The target is molybdenum cofactor guanylyltransferase from Wohlfahrtiimonas.

Target sequence: MSRIIGLILSGGAGSRLGGVNKGLVDIAGKPLAAHVYDRLAPQVDAVYLSANHDQAAYRNICANIIEDQPEFYRDGPLAGLHSLIPYVDADDLIQVVTCDAPLLPRDLVAVQQDYLRAHQLDAVWPSDGERDHYGVLMVKGRCLPELTQLLKDQKRRIRDFLTQMNSGAVPFADPTAFINGNDSAALERIATILKDKTC

Starting antibody Fv, numbered sequentially along each chain: VH: EVQLVESGPGLVQPSQSLSITCTVSGFSDTPDNIHWVRQSPGKGLEWLGVIFSLGITKYNAAFISRLSITKDNSKSQVFFKMNSLQPNDTAVYYCDREDESTGLIEYWGQGTLVTVSA VL: DVLMTQSPLSLPVSLGDQASISCRSSQTLAHEYGHYFLEWYLQKPGQSPKLLIYKASKVYYGVPDRFSGSGSGTDFTLKISRVEAEDLGVYYCFQGVGEQATFGGGTKLEIK

A model of the two together, with the target as the first chain:
Amino acid sequence: MSRIIGLILSGGAGSRLGGVNKGLVDIAGKPLAAHVYDRLAPQVDAVYLSANHDQAAYRNICANIIEDQPEFYRDGPLAGLHSLIPYVDADDLIQVVTCDAPLLPRDLVAVQQDYLRAHQLDAVWPSDGERDHYGVLMVKGRCLPELTQLLKDQKRRIRDFLTQMNSGAVPFADPTAFINGNDSAALERIATILKDKTC
Amino acid sequence: EVQLVESGPGLVQPSQSLSITCTVSGFSDTPDNIHWVRQSPGKGLEWLGVIFSLGITKYNAAFISRLSITKDNSKSQVFFKMNSLQPNDTAVYYCDREDESTGLIEYWGQGTLVTVSA
Amino acid sequence: DVLMTQSPLSLPVSLGDQASISCRSSQTLAHEYGHYFLEWYLQKPGQSPKLLIYKASKVYYGVPDRFSGSGSGTDFTLKISRVEAEDLGVYYCFQGVGEQATFGGGTKLEIK
């Protein structure tokens, strides 16, 4: 019986000059990462959160905190995904999300799983007609061991990983579902949508 | 890939303000932090400041009194403004992209030469 | 401020030579897990700087393996095992620890 494992990527530590930890930015009464957790947790069997700093604050959101392996420390989002390898089986499905996308569809996992199975794919991500959202990746657990060599080869982009397997985009109609909180205008839009209880 | 293009005035009179626009294009998996660096004949590369993805800025202390970095995410543009230019501000000005997740400055614009007339 | 001092300022070479460039910081660049956040850039004539080495010793994607970086604490070295014509230009070390980023003064690698 395969499981579905969620992974929230908190991103890096920001700039070396001390940027903002986006996952801990409060919006509509709680951190961005908490909104993401609340959307993802009902859809999966377990949730892990990848964070290389502020782990105490993130533990208030998710009980399962993982860090980059020392060899790949701060080598980008694939290093975060690589850190999940000890916790997953080959037959598991992994739903990756970023900590700054709090409006994820409540049926995200079901839609992506159905599409992945129907098209016999190893990985899928949502496309909203405007953008591909590679950070909202569903992938088979058997594909994760390839990450070790990719990271040793200095390949850090999610698309570098996706070229290793059969992958495809899943259509989603609503681009607002995948808004990242990556500027003050986006955060304001997210706050407005979250206060509208029909979302 | 990420690309950056600086657009500036070329020639500036002493005591005037300099405005440069950095247009950022291409796809990235992670947010952008945009740095400004200049290169003058006598000083090599000199870091001027950064604007983070959420809009917070940090400036080189030597420039903080006359430097302002802002952005317009709807146009994918970052704006550099420096006041009270003098001839020793003649330099090539670059905007650079830092990957927020790794902290690496990987992509540089081609640079724009700004000459402050004597 | 973290002061970055490079030596030599000019390094004349013949093609095929080994080259070694030093960078010293006024304070430690240490980070977690024994990493040192120091980068090396090459600026060829008429071009923008390009990243060669990050975290003091990791070779950036697409950079030839004749480039290597080493060092710890405050003392760092860039080495080129066999200089080629495309390696000529100015090398800069760079740090972003603390409140401000700083570059070294540069080392010009040129044909003697």
């Amino acid at each position: 019986m395969s499981r579905i494992i969620g992974l929230i990527l908190s991103g890096g530590a920001g700039s070396r000059l001390g940027g903002v930890n986006k996952g801990l930015v409060d919006i509509a009464g709680k951190p961005l990462a908490a909104h993401v957790y609340d959307r993802l947790a009902p859809q999966v069997d377990a949730v892990y959160l990848s964070a290389n700093h502020d782990q105490a604050a993130y533990r208030n959101i998710c009980a399962n905190i993982i860090e980059d392996q020392p060899e790949f420390y701060r080598d980008g989002p694939l290093a975060g995904l690589h850190s999940l390898i000890p916790y997953v089986d080959a037959d598991d499905l992994i739903q990756v999300v970023t900590c700054d996308a709090p409006l994820l569809p409540r049926d995200l996992v079901a839609v992506q799983q159905d599409y992945l199975r129907a098209h016999q794919l190893d990985a899928v991500w949502p496309s909203d007609g405007e953008r591909d959202h590679y950070g909202v990746l569903m992938v088979k657990g058997r594909c994760l061991p390839e990450l070790t060599q990719l990271l040793k080869d200095q390949k850090r982009r999610i698309r570098d990983f996706l070229t290793q397997m059969n992958s495809g985009a899943v259509p989603f109609a609503d681009p607002t579902a995948f808004i990242n909180g990556n500027d003050s205008a986006a955060l304001e839009r997210i706050a407005t949508i979250l206060k509208d209880k029909t979302c | 890939e990420v690309q950056l293009v600086e657009s500036g005035p070329g020639l500036v009179q002493p005591s005037q303000s300099l405005s440069i626009t950095c247009t950022v294009s291409g796809f990235s998996d992670t947010p952008d932090n945009i740095h400004w660096v200049r290169q003058s004949p006598g000083k090599g590369l000199e870091w001027l400041g950064v604007i983070f993805s959420l809009g917070i800025t940090k400036y080189n202390a030597a420039f903080i009194s006359r430097l302002s970095i802002t952005k317009d995410n709807s146009k994918s543009q970052v704006f550099f403004k420096m006041n009270s230019l003098q001839p020793n501000d003649t330099a090539v000005y670059y905007c650079d992209r830092e990957d927020e997740s790794t902290g690496l400055i990987e992509y540089w614009g081609q640079g724009t030469l700004v000459t402050v007339s004597a | 401020d973290v002061l970055m001092t490079q030596s030599p300022l000019s390094l004349p070479v013949s093609l095929g030579d080994q080259a070694s460039i030093s960078c010293r910081s006024s304070q430690t660049l240490a980070h977690e897990y024994g990493h040192y956040f120091l980068e090396w850039y090459l600026q060829k004539p008429g071009q923008s700087p390009k990243l060669l080495i990050y975290k003091a010793s990791k070779v950036y994607y697409g950079v030839p393996d004749r480039f290597s970086g080493s060092g710890s604490g405050t003392d760092f070295t860039l080495k080129i095992s066999r200089v080629e014509a495309e390696d000529l230009g100015v090398y800069y070390c760079f740090q972003g620890v603390g409140e401000q980023a700083t570059f070294g003064g540069g080392t010009k690698l040129e044909i003697k």

All structures and binding effects described here were computed, not measured.

The first trial combined VH Leu54→Tyr + VL Ala101→Ser. VH Leu54, in CDR-H2, had packed against target Val20, Lys22, Asn182 and Asp183, while VL Ala101 only grazed Leu17 (residues without a VH or VL label belong to the target). The pair was predicted to bind worse, and the starting design remained the current lead. The tyrosine hydrogen-bonded to the backbone of Lys22 and Gly181 and reached Val25, Leu32 and Leu187, but gave up Val20, Asn182 and Asp183. The serine made only marginal contact. The larger ring may have suited this site less well than leucine.

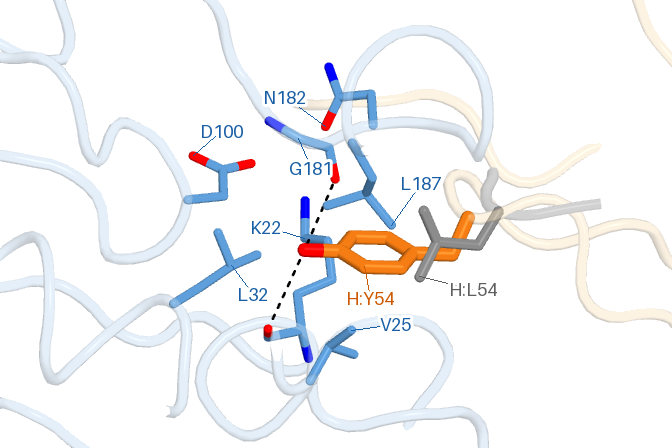
VH Leu54→Tyr near Lys22, Val25, Gly181 and Leu187, with the old side chain gray, the new one orange and target residues blue. Throughout, dashed lines are the polar contacts of just the one model drawn; only those that persist from model to model count as bonds in the text.

VL Gly96→Ala added a methyl group in CDR-L3, where the glycine had brushed Arg16 and Leu17. The predicted effect was neutral, and the mutation was not kept. Alanine packed against both residues, apparently filling available room to little advantage.

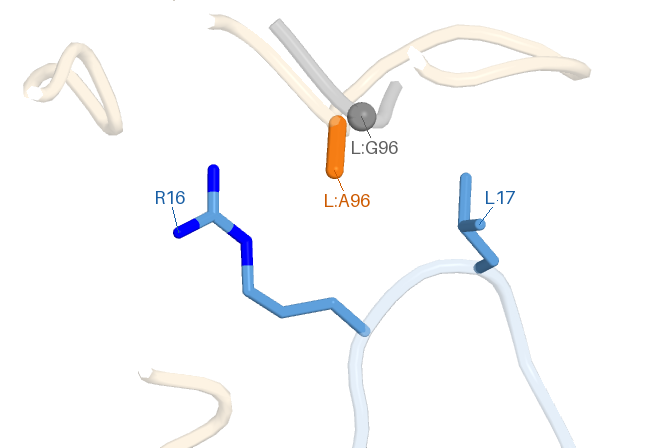
VL Gly96→Ala beside Arg16 and Leu17.

VH Leu54→Gly + VH Thr102→Ser trimmed both the leucine lying against Val20 and Lys22 and a CDR-H3 threonine resting on Arg74 and Asp75. The calculation strongly disfavored this pair, which was discarded. No reliable binding arrangement emerged, so new contacts could not be assigned. Removing nonpolar surface at two sites was a plausible cause.

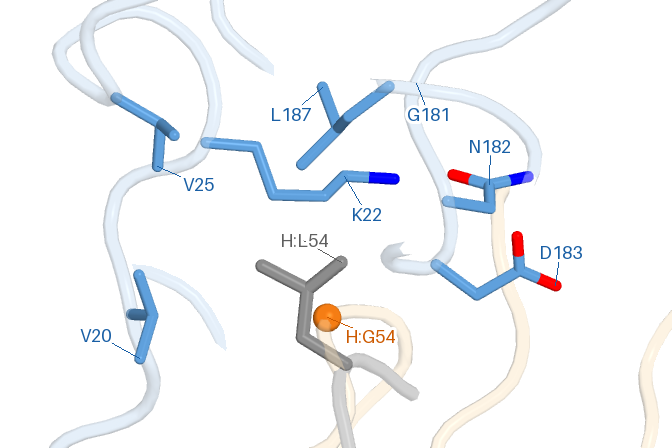
VH Leu54→Gly with Val20, Lys22, Asn182 and Asp183.

VL Lys58→Thr replaced a CDR-L2 lysine that had formed a salt bridge with Asp75 and a hydrogen bond to the Glu71 backbone. The variant was predicted to bind more tightly and became the current lead. Threonine kept neither bond and merely skimmed Gln154. Nearby, VL Tyr54 switched its hydrogen bond from Gln154 to Arg156, and the VL Val59 backbone bonded to Gln154. Since VL Lys55 also paired with Asp75, the second lysine may have been dispensable, and its removal may have let the loop settle.

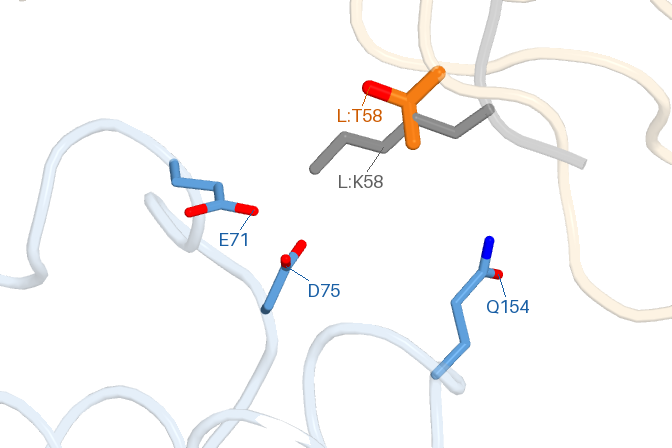
VL Lys58→Thr with Glu71, Asp75 and Gln154.

Next came VH Leu104→Asn + VL Gly96→Ser. The leucine had lain at the fringe of Arg16 and Arg156, and the glycine had shared a backbone hydrogen bond with Leu17. The predicted effect was strongly negative, so neither was retained. Both new side chains hydrogen-bonded to Arg16, but VH Phe27 lost Arg159 and VH Asp29 lost Ile158. The added bonds may not have repaid the cost of burying polar groups and disturbing CDR-H1.

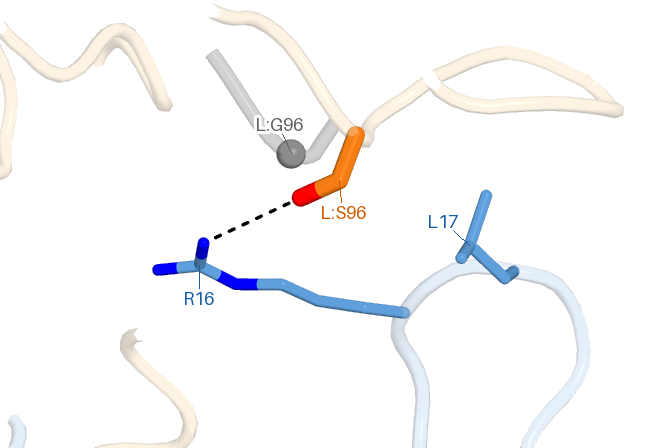
VL Gly96→Ser next to Arg16 and Leu17.

VH Glu100→Trp altered a CDR-H3 residue that had been salt-bridged to Lys22. This design was predicted to bind far more weakly and was dropped. The indole packed on Gly11, while VH Asp29 left Ile158 and VH Thr30 left Pro77. A bulky neutral ring probably fitted poorly between the lysine and the glycine-rich loop.

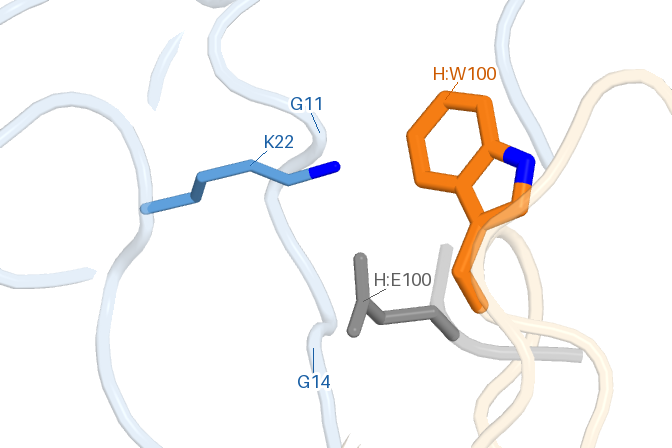
VH Glu100→Trp among Gly11, Gly14 and Lys22.

VL Tyr33→Lys changed a CDR-L1 residue that had hydrogen-bonded to Glu67 and packed on Pro70 and Tyr73. Predicted binding was about the same, and the current lead stood. Lysine formed a salt bridge with Glu67 and stayed against Tyr73, so charge pairing seemed to offset the loss of the ring.

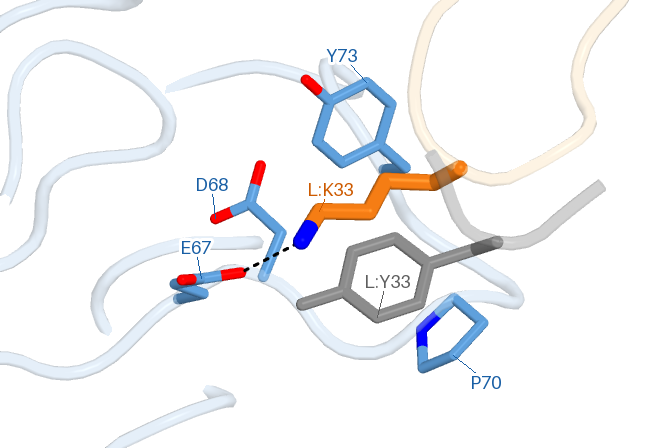
VL Tyr33→Lys with Glu67, Pro70 and Tyr73.

In VH Glu106→Tyr + VL Tyr60→Trp, the glutamate had paired with Arg156, and the original tyrosine had lightly touched Gln154 and Arg156. The combination was disfavored by the calculation and set aside. Neither new ring found a stable contact, and CDR-H1 again lost Ile158 and Arg159. An uncompensated loss of the salt bridge was a likely contributor.

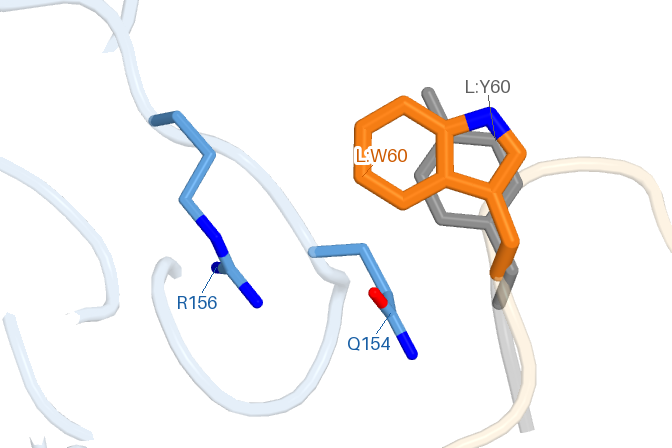
VL Tyr60→Trp near Gln154 and Arg156.

VL Gly96→Ala was then tried on the current lead, in which the glycine's backbone bonded to that of Leu17. The calculation showed no real preference, and glycine stayed. Alanine preserved the bond and packed on Arg16 and Leu17, again suggesting that a methyl was simply tolerated.

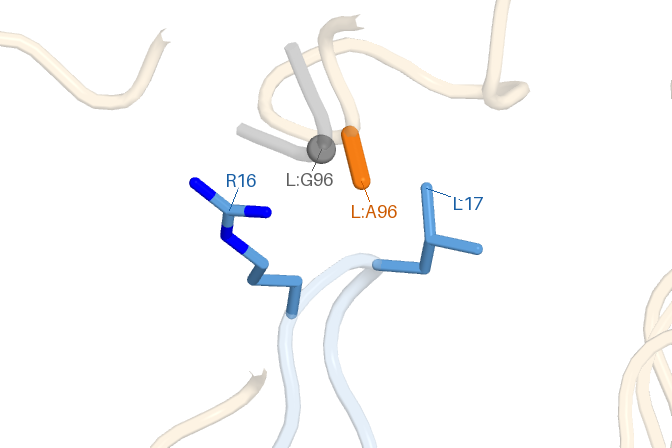
VL Gly96→Ala against Arg16 and Leu17.

VH Gly103→Lys placed a long side chain at a CDR-H3 position whose backbone had hydrogen-bonded to Arg16. It was predicted to bind worse and was not adopted. Lysine packed on Ala13 and Arg16, but the backbone bond disappeared. The loop may have needed glycine's flexibility, and a positive charge was probably unwelcome near Arg16 and Arg74.

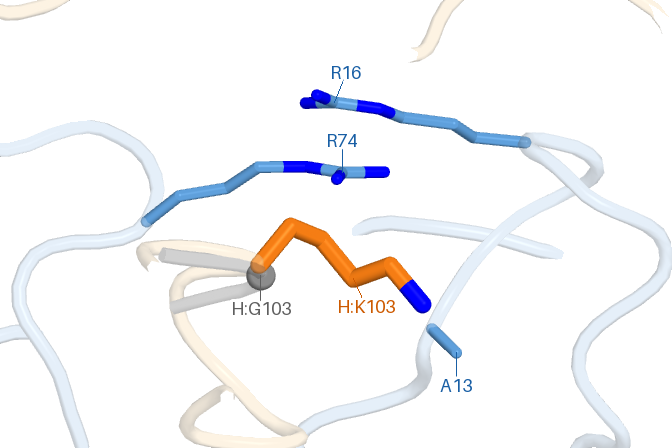
VH Gly103→Lys with Ala13, Arg16 and Arg74.

The following trial paired VH Asp29→Glu + VL Gly96→Tyr. The aspartate had packed on Ile158 and bonded to its backbone, while the glycine had bonded to the Leu17 backbone. The predicted effect was roughly neutral, leaving the current lead in place. Glutamate held Ile158 and added a salt bridge to Arg159, and tyrosine packed on Arg16 and Leu17. However, VH Thr102 lost Arg74 and VL His31 lost Tyr73, so gains and losses may have cancelled.

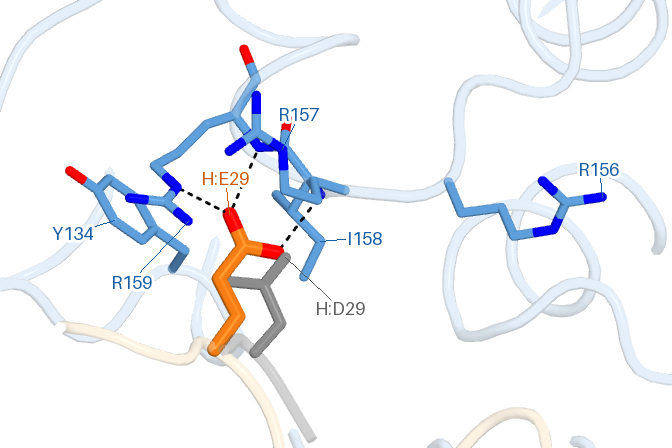
VH Asp29→Glu beside Arg157, Ile158 and Arg159.

VL Tyr33→Lys + VL Tyr60→Lys replaced the tyrosine contacting Glu67, Pro70 and Tyr73 and the one bordering Gln154 and Arg156. The predicted effect was positive, and this became the current lead. VL Lys33 salt-bridged to Glu67 and packed on Pro70 and Tyr73, and an unfavorable approach of VL Glu32 to Glu67 vanished. VL Lys60 scarcely reached Gln154, although VL Tyr54 regained its hydrogen bond there. Because VL Tyr33→Lys alone had been neutral, the gain appeared to need VL Lys60, perhaps acting indirectly or together with its partner.

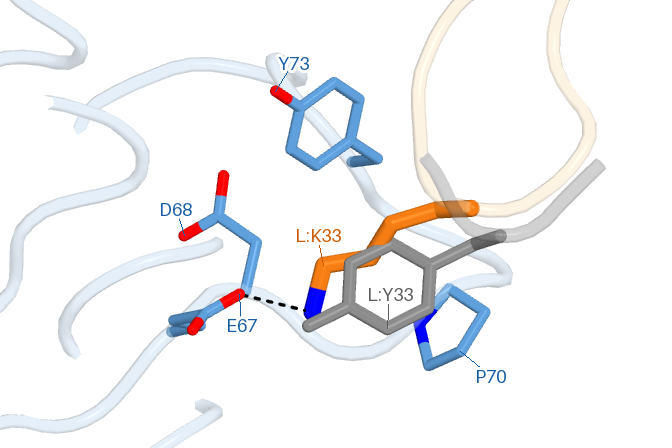
VL Tyr33→Lys facing Glu67, Pro70 and Tyr73.

VH Val50→Leu + VH Gly103→Arg enlarged a valine that had just reached Leu17 and the glycine whose backbone bonded to Arg16. Binding was predicted to be much weaker, and both mutations were rejected. The leucine packed on Leu17, but the arginine lost the backbone bond and only brushed its surroundings. VH Phe27 also came away from Tyr134 and Arg159. As with lysine, a long cation probably suited VH position 103 poorly, though the leucine may have shared the blame.

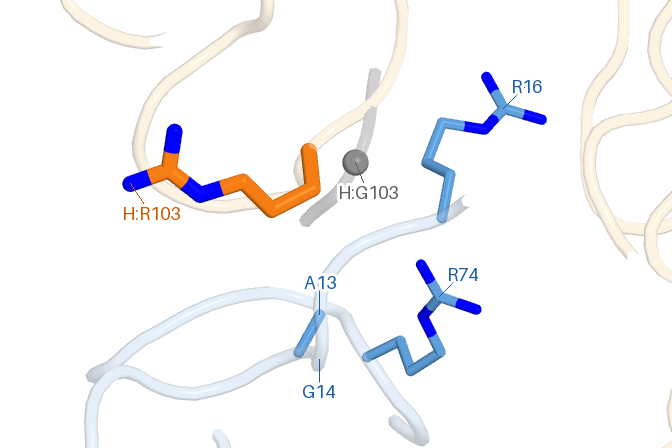
VH Gly103→Arg near Ala13, Gly14, Arg16 and Arg74.

In VL His31→Pro + VL Gly96→Ala, the histidine had no persistent target contact by this stage, and the glycine lay loosely beside Arg16 and Leu17. The calculation favored the pair, making it the current lead. Alanine packed on both residues, and the VL Phe37 backbone gained a hydrogen bond to Arg16. Proline made no lasting contact but might have stiffened CDR-L1. Alanine alone had been neutral in earlier backgrounds, and proline was never tested alone, so the credit could not be divided.

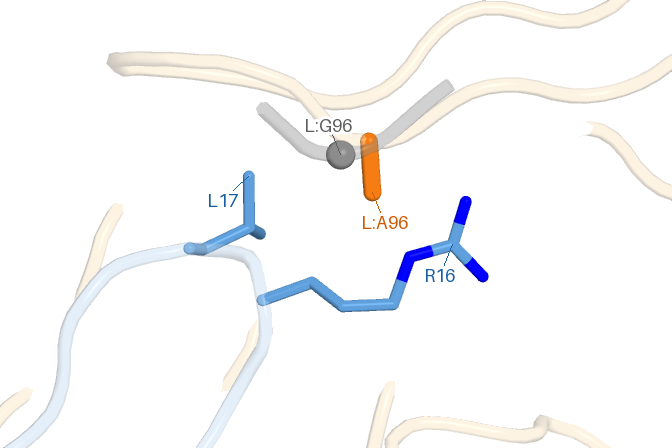
VL Gly96→Ala alongside Arg16 and Leu17.

VH Leu54→Tyr + VL Phe37→Tyr changed the leucine touching Val20, Lys22, Asn182 and Asp183 and a phenylalanine packed against Arg16, Tyr73 and Arg74. The variant was predicted to bind more weakly and was not carried forward. VH Tyr54 kept Val20 and reached Val25 and Leu187 but lost the other three contacts. VL Tyr37 retained the backbone bond to Arg16 but lost Tyr73. Neither hydroxyl gained a hydrogen bond, which may explain why the lost packing went unrepaid.

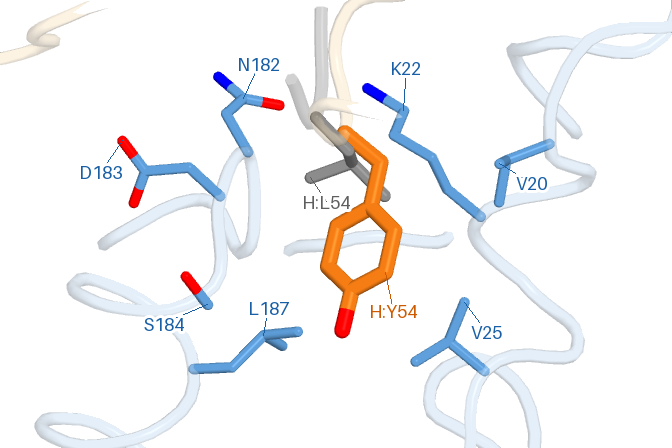
VH Leu54→Tyr with Val20, Val25, Asn182, Asp183 and Leu187.

The best design overall carried five mutations, VL His31→Pro + Tyr33→Lys + Lys58→Thr + Tyr60→Lys + Gly96→Ala, with VH unchanged. It was predicted to bind far better than the starting design, through a confidently modelled interface.

Final sequence: VH: EVQLVESGPGLVQPSQSLSITCTVSGFSDTPDNIHWVRQSPGKGLEWLGVIFSLGITKYNAAFISRLSITKDNSKSQVFFKMNSLQPNDTAVYYCDREDESTGLIEYWGQGTLVTVSA VL: DVLMTQSPLSLPVSLGDQASISCRSSQTLAPEKGHYFLEWYLQKPGQSPKLLIYKASTVKYGVPDRFSGSGSGTDFTLKISRVEAEDLGVYYCFQAVGEQATFGGGTKLEIK

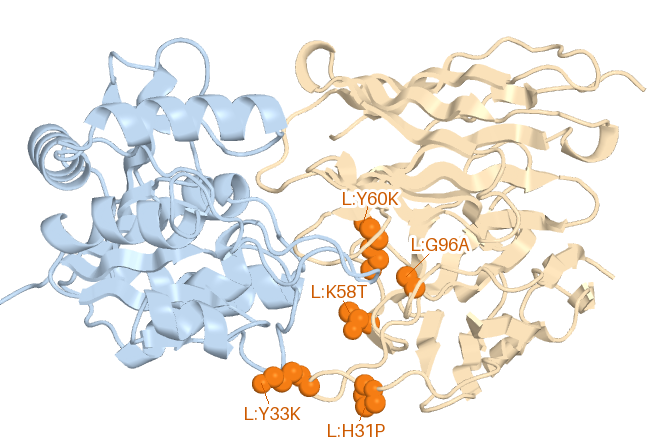
The final complex, with the target pale blue, the binder pale orange and side chains that differ from the start shown as orange spheres.

Against this target, the predictions favored nonpolar cover for the Ser15–Val20 loop, supplied by VH Trp47, Phe52, Leu54 and Ile56 and by VL Ala96. Around Arg16 they favored an acid at VL Glu39, an aromatic ring at VL Phe37 and glycine at VH position 103. The Glu67–Asp75 stretch was served by lysines at VL positions 33 and 55, with VL Glu32, VL His35 and VH Thr102 packing on Tyr73 or Arg74. VL Tyr54 and the CDR-L2 backbone hydrogen-bonded to Gln154, beside a small side chain at VL position 58. VH Phe27 and an acid at VH position 29 held Arg159 and Ile158, contacts that weakened in several disfavored designs.

The calculations argued against tryptophan in place of VH Glu100 and long cations at VH position 103. With less certainty, since these changes came in pairs, they also disfavored replacing VH Leu54 with tyrosine or glycine, removing the acid at VH position 106, and introducing Asn and Ser together beside Arg16. Extra contacts alone did not ensure better predicted binding, and the favored designs all left the VH side chains intact while adjusting the VL loops.